Biochemist: The target is an MmcQ/YjbR family DNA-binding protein from Burkholderia: MTSNPLSSPANDQPLGAAASRHADRYAPRIEAGGIVFHLRLAGGLRVEHIGIPFECRGRVFAIHRAPLLGVMQASRYDVADAATGWSIAGLRGDSVDEARAIALEALGRLSPAEWQRKFREMAKRS

The starting minibinder is: MPEYIKNFIKRLKKQIEEEPQFKKNPELRESNLERLDKLEEDLKKSDDEEEVLEKFYDEFVPSF

The predicted pose of the binder on its target:
Amino acid sequence: MTSNPLSSPANDQPLGAAASRHADRYAPRIEAGGIVFHLRLAGGLRVEHIGIPFECRGRVFAIHRAPLLGVMQASRYDVADAATGWSIAGLRGDSVDEARAIALEALGRLSPAEWQRKFREMAKRS
Amino acid sequence: MPEYIKNFIKRLKKQIEEEPQFKKNPELRESNLERLDKLEEDLKKSDDEEEVLEKFYDEFVPSF
Repeated sequence: MTSNPLSSPANDQPLGAAASRHADRYAPRIEAGGIVFHLRLAGGLRVEHIGIPFECRGRVFAIHRAPLLGVMQASRYDVADAATGWSIAGLRGDSVDEARAIALEALGRLSPAEWQRKFREMAKRS
Repeated sequence: MPEYIKNFIKRLKKQIEEEPQFKKNPELRESNLERLDKLEEDLKKSDDEEEVLEKFYDEFVPSF
């Protein structure tokens, strides 16, 4: 339904960049083109998360590791839709490159109708 | 239990307490709190915190 929680007006400035050098504790900054998004958790909860972005058919996705719970699961990379924060079932790899390749292949097989249905349903459930 | 996990749980509990969607739905609010309380209990009882957190992640981060 609504497409806008992630596009709220507050996102114009990476204000951590304007803050002191201690801003590193509170506003993560990715130097190599990473993406900050809000990973969806059970129960309608959200957590700010960082991933490696890629694009498919004009839509941005994020490759990410198990969340910033302080648990690092080596060799597990999931793929999320950046706009809605949903992790996408079945899109997982043992490396960033593998997860990206699996995701591009699977997403690339969706017909235009299947694509629209999937992301419309994701938006409704966000 | 490591401090960063305590802080993560505290932040989620604050989200549960403050957001209108949880104020409007007491059953969802209580379910979320129970889930976090169980995580804390499991971590206190476990000799293998990493296993507890991996299981928690699989249950707590749904996929579409």

Structural biologist: All structures and binding changes here are computed, and none is confirmed by measurement.

Biochemist: Binder Leu53, in helix 4, has no stable target contact. Tell me plainly whether L53G helps or harms predicted binding.

Structural biologist: Neither, really. Gly53 grazes target Leu69, and binder Arg35 gains contact with target Ala42. The leucine apparently contributes little, and the working design stays.

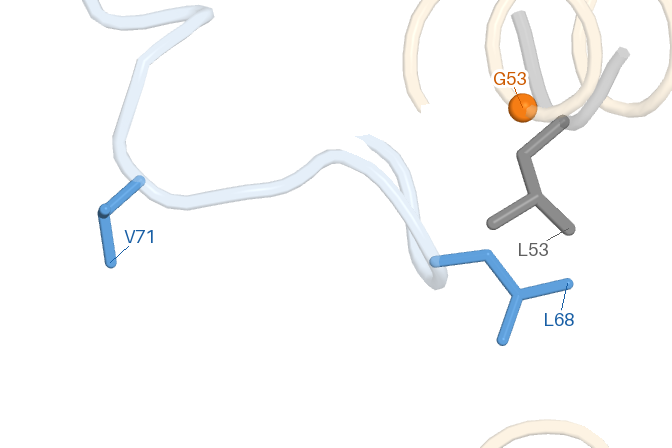
L53G near target Leu68 and Val71, with the old side chain gray, the new orange and target residues blue. In every panel, a dashed line is a polar contact in that particular model; the description keeps to bonds found in a majority of the models.

Biochemist: Binder Gln21 brushes target Gly44, while Phe60 packs against target Leu41, Ala42 and Leu45 and hydrogen-bonds to Ala42, backbone to backbone. Might Q21T+F60K bind more poorly?

Structural biologist: Yes, far poorer binding is expected, with no reliable placement of the binder. Burying lysine's charge among hydrophobic residues is a plausible cause, though Q21T may contribute.

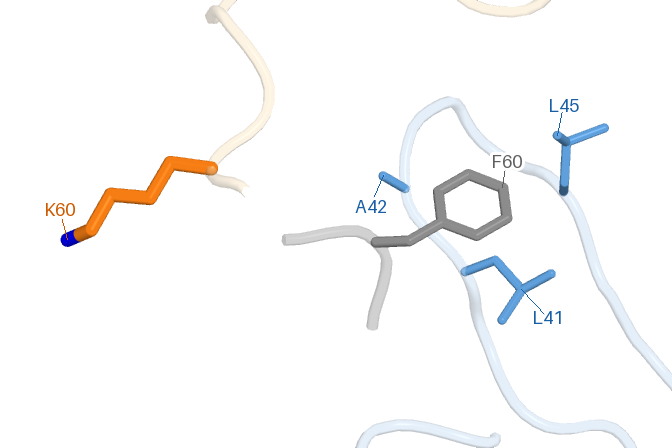
F60K, overlaid on the earlier pose, with target Leu41, Ala42 and Leu45.

Biochemist: Binder Leu39 has no lasting target contact, and Phe60 sits on that same hydrophobic patch. Would you expect L39F+F60I to destabilise the complex?

Structural biologist: No, it is likely stabilised, and this becomes the working design. Phe39 reaches target Leu68, while Ile60 keeps the Leu41 packing and Ala42 backbone bond. Extra hydrophobic burial may help, but neither change can be credited alone.

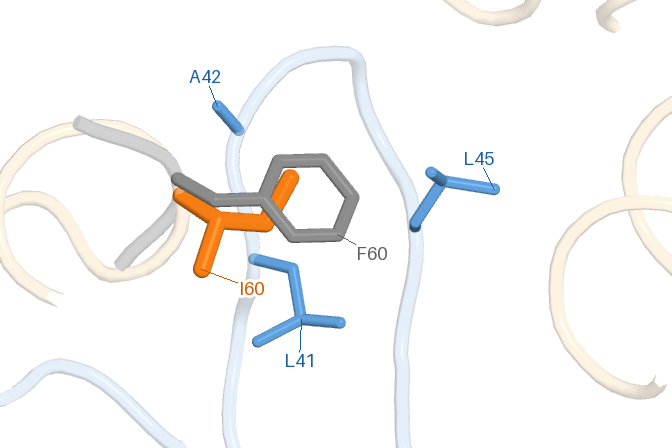
F60I with target Leu41, Ala42 and Leu45.

Biochemist: Binder Glu50 skims target Met72 and Gln73. How does E50T change predicted affinity?

Structural biologist: It probably leaves it unchanged. Thr50 rests against Met72, while binder Glu19 loses its salt bridge to target Arg25, possibly offsetting any gain. The change is not kept.

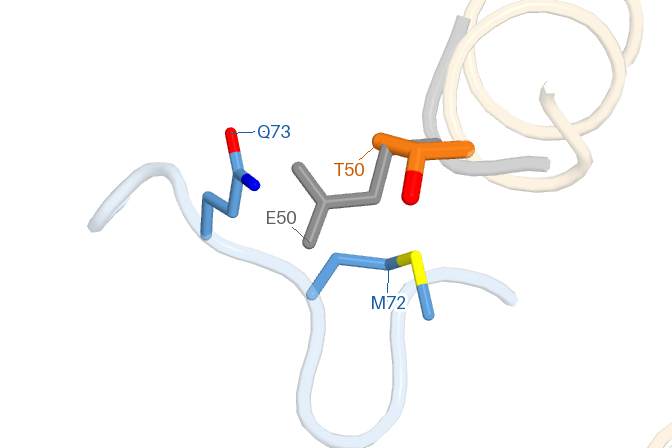
E50T with target Met72 and Gln73.

Biochemist: Binder Gln15 lies against target Leu45 and hydrogen-bonds to Arg46's backbone; binder Glu54 grazes target Leu69, Gln73 and Arg76. Where does Q15G+E54Q land relative to the working design?

Structural biologist: Far below it in predicted binding. Gln54 hydrogen-bonds to Gln73, but Gly15 holds no stable contact and binder Leu12 loses Leu45. Glycine may both strip contacts and loosen helix 1, though its effect isn't isolated.

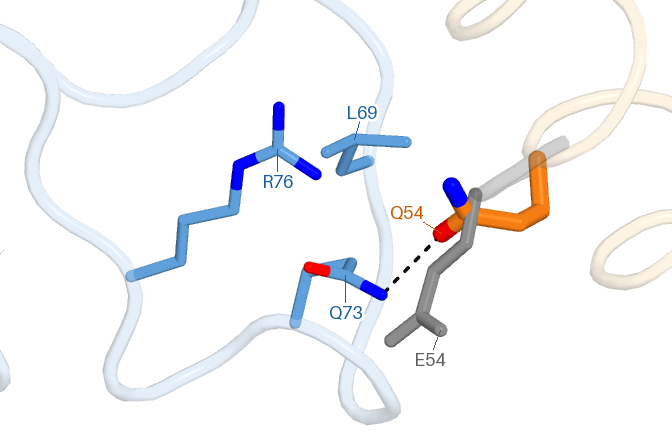
E54Q with target Leu69, Gln73 and Arg76.

Biochemist: Binder Ile16 also packs against target Leu45. Does I16M help or harm predicted binding?

Structural biologist: Neither. Met16 only brushes Leu45, while binder Phe22 picks up target Gly44, perhaps compensating. Ile16 stays.

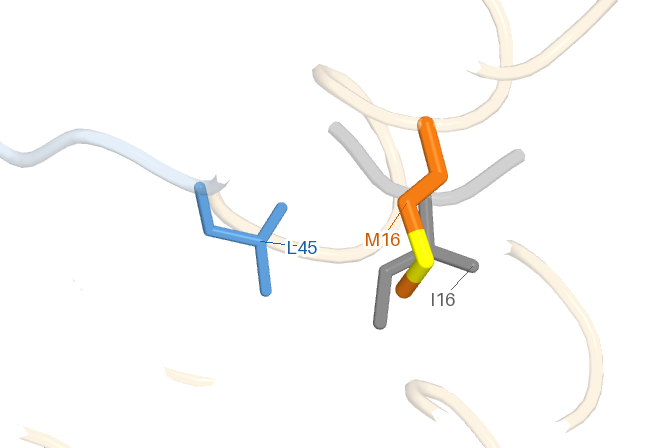
I16M with target Leu45.

Biochemist: Binder Leu12 nestles against target Leu41 and Leu45. Might L12F bind more poorly?

Structural biologist: Yes, much poorer binding is expected. Phe12 keeps Leu41 but trades Leu45 for Val47. The ring is hydrophobic too, so the trouble is probably its size and shape.

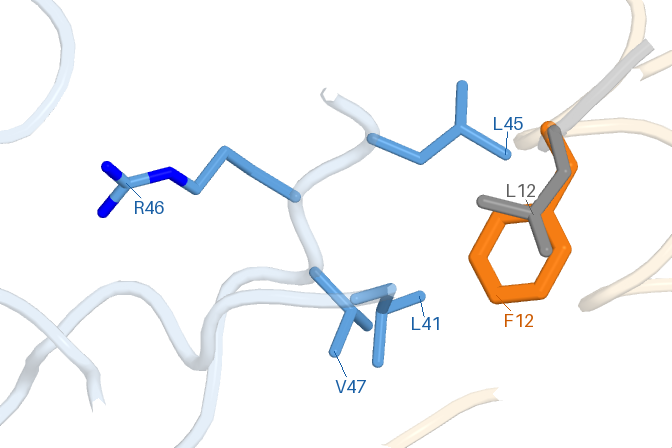
L12F with target Leu41, Leu45, Arg46 and Val47.

Biochemist: Binder Phe8 covers target Val47, Pro67 and Leu68. Would you expect F8W to destabilise the complex?

Structural biologist: No, stability likely stays the same. Trp8 exchanges Pro67 for Leu41 and keeps the others, suggesting room for either aromatic. We retain Phe8.

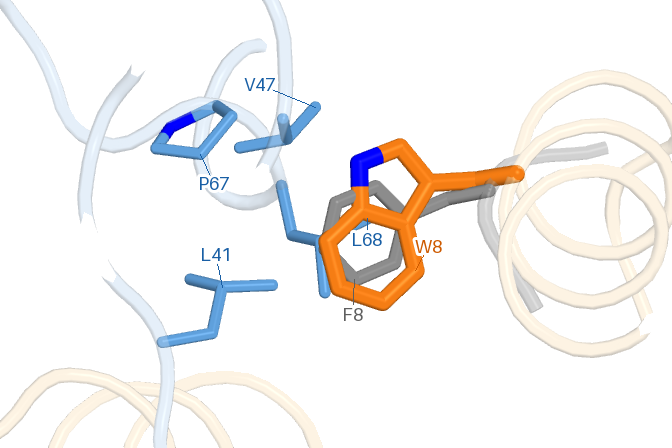
F8W with target Leu41, Val47, Pro67 and Leu68.

Biochemist: Binder Phe22, in helix 2, leans on target Leu45. How does F22W change predicted affinity?

Structural biologist: It probably lowers it, although Trp22 touches Gly43 and Gly44 as well as Leu45. The contacts don't explain the loss; the larger ring may crowd this glycine turn.

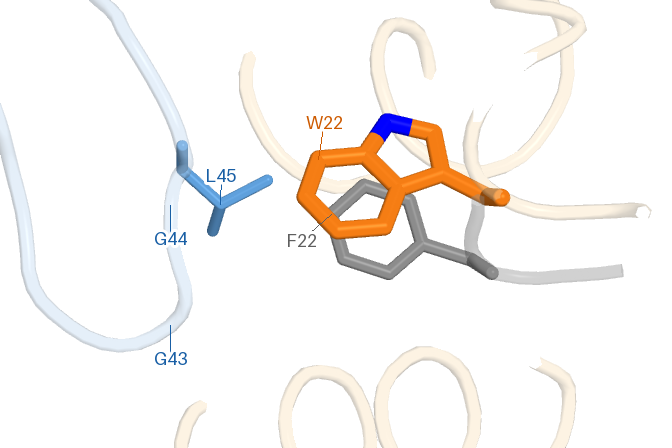
F22W with target Gly43, Gly44 and Leu45.

Biochemist: Binder Glu59 just reaches target Ala42. Where does E59I land?

Structural biologist: On par in predicted binding, so it isn't adopted. Ile59 is equally marginal, presumably too far out to bury much hydrophobic surface.

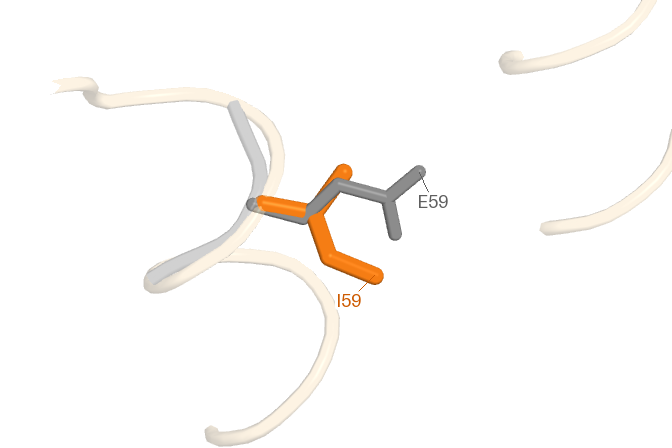
E59I, with no target residue close enough to draw.

Biochemist: Binder Phe8 sits on target Val47, Pro67 and Leu68, and binder Leu53 now skims target Leu68 and Leu69. Does F8Q+L53Y help or harm?

Structural biologist: It is predicted to harm binding. Tyr53 packs against Ala66, Leu68 and Leu69 and hydrogen-bonds to Leu69's backbone, but Gln8 retains only Leu68. Losing the aromatic at position 8 may outweigh those gains, though tyrosine could itself be costly.

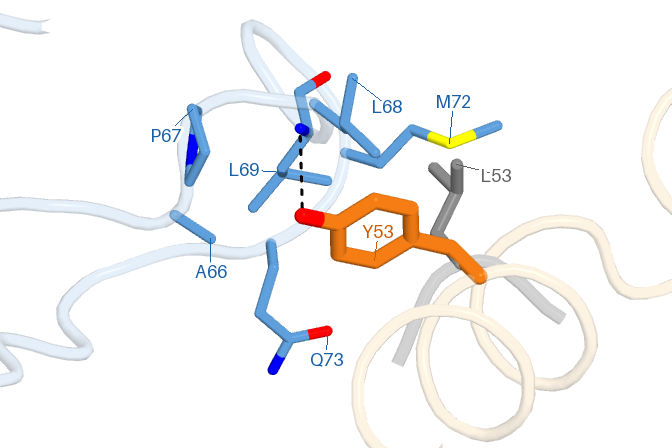
L53Y with target Ala66, Pro67, Leu68, Leu69, Met72 and Gln73.

Biochemist: Ser63, in the binder's tail, lies against target Ser87 and Ala89. Might S63R bind more poorly?

Structural biologist: No, it is predicted to bind better and becomes the working design. Arg63 keeps both contacts and forms a salt bridge with target Asp78, which apparently outweighs repulsion from nearby target Arg76 and Arg92.

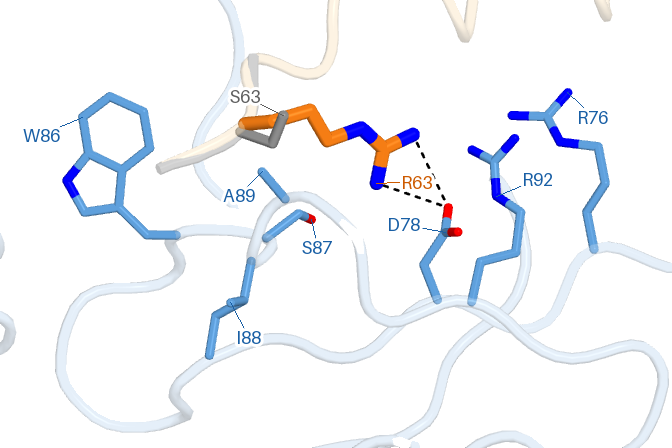
S63R with target Arg76, Asp78, Trp86, Ser87, Ile88, Ala89 and Arg92.

Biochemist: Binder Tyr4 touches target Leu68, and binder Glu54 now forms a salt bridge with target Arg76. Would you expect Y4F+E54N to destabilise the complex?

Structural biologist: No, stability likely stays the same. Phe4 adds Leu69, while Asn54 merely grazes Leu69 and Arg76. Either the bridge matters little or the changes cancel. Neither is kept.

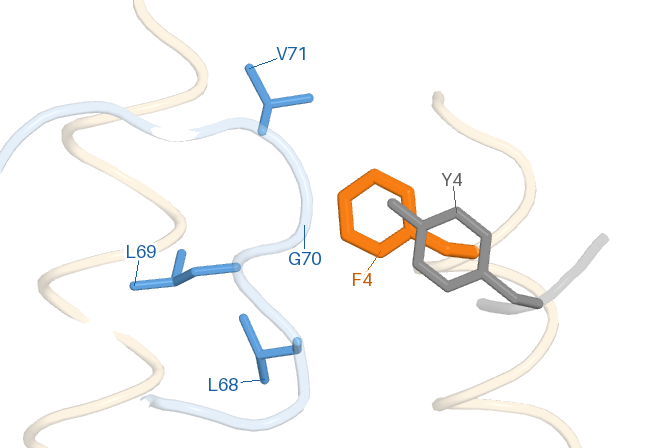
Y4F with target Leu68, Leu69, Gly70 and Val71.

Biochemist: Binder Ile60 holds target Leu41 and Ala42's backbone. Binder Phe64 packs against target Trp86, Lys118, Glu121, Met122 and Arg125, with backbone bonds to Ser87 and Ala89. How does I60F+F64W change predicted affinity?

Structural biologist: It probably lowers it. Phe60 regains Ala42 and Leu45 packing, Trp64 swaps Lys118 packing for a hydrogen bond, and binder Gln21 loses its bond to target Gly44's backbone. Added bulk may fit badly, but I can't say at which position.

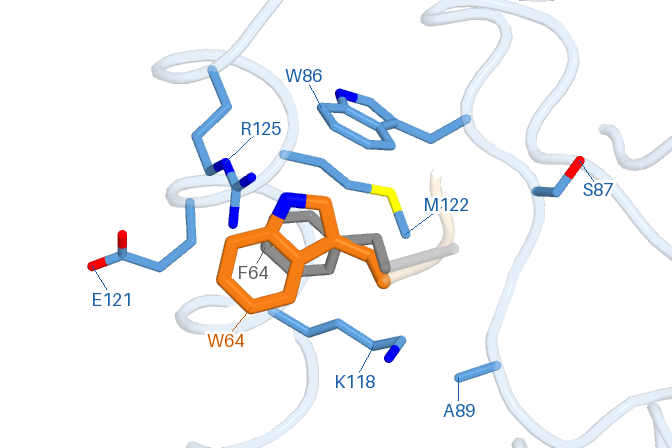
F64W with target Trp86, Ser87, Ala89, Lys118, Glu121, Met122 and Arg125.

Biochemist: Binder Glu50 now brushes target Val71. Where does E50L land?

Structural biologist: On par in predicted binding, so Glu50 stays. Leu50 finds no lasting contact. Like the threonine result, this suggests a tolerant edge position.

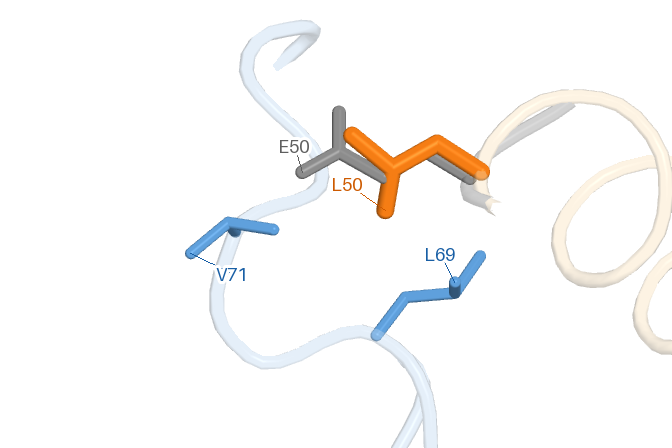
E50L with target Leu69 and Val71.

Biochemist: Back to binder Leu12, against target Leu41 and Leu45. Tell me plainly whether L12E helps or harms.

Structural biologist: It is predicted to harm binding severely, and no dependable bound arrangement emerges. A carboxylate would probably shed water here without finding a partner. With phenylalanine also faring badly, both shape and hydrophobicity seem to matter.

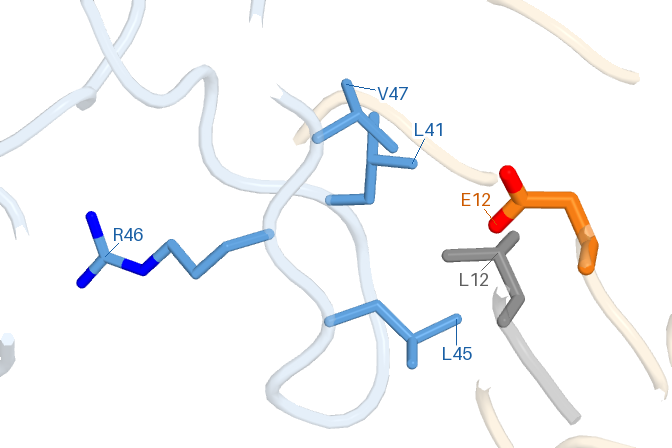
L12E with target Leu41, Leu45, Arg46 and Val47.

Biochemist: Binder Tyr57 packs against target Ala66, Pro67 and Arg76 and hydrogen-bonds to Asp78. Might Y57E bind more poorly?

Structural biologist: No, better binding is expected, and it becomes the working design. Glu57 lies along Pro67, Leu68 and Leu69, hydrogen-bonding to both leucines' backbones. Its carboxylate probably suits that loop's exposed amide groups. Binder Tyr4, Glu50 and Leu53 gain contacts with target Val71, Gln73 and Leu68, respectively, although binder Phe64 loses its backbone bond to target Ala89.

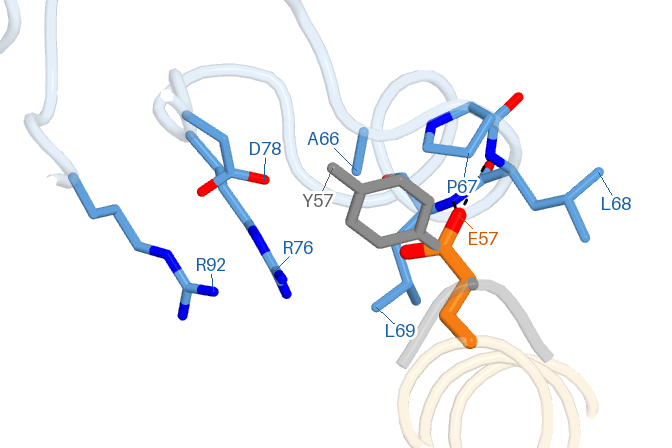
Y57E with target Ala66, Pro67, Leu68, Leu69, Arg76, Asp78 and Arg92.

Biochemist: Which design is best overall?

Structural biologist: The one carrying L39F+F60I+S63R+Y57E. It has a confidently modelled interface and is predicted to bind far better than the start: MPEYIKNFIKRLKKQIEEEPQFKKNPELRESNLERLDKFEEDLKKSDDEEEVLEKFEDEIVPRF

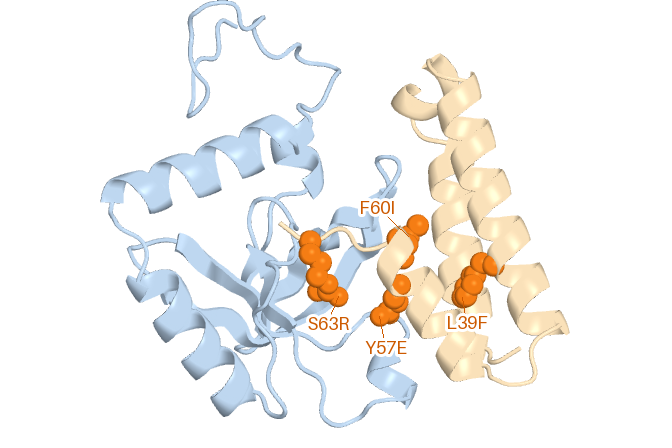
The final complex, with the target pale blue, the binder pale orange and changed side chains as orange spheres.

Biochemist: What does this target want from a binder?

Structural biologist: The predictions favor well-fitted hydrophobic side chains over target Leu41, Leu45, Val47 and Leu68: leucine at binder position 12, an aromatic at 8, phenylalanine at 22, and Phe39 together with Ile60. Binder Phe64 lies against target Trp86 and the neighbouring helix, though its contribution is never isolated.

Around that core, they favor polar groups with specific partners: binder Glu57 for the backbone of target Leu68 and Leu69, Arg63 for target Asp78, and probably Gln15 for target Arg46's backbone. Binder positions 50 and 59 look tolerant. The predictions argue against charge at 12 and probably 60, larger rings at 12 and 22, and assuming that more contacts mean tighter binding.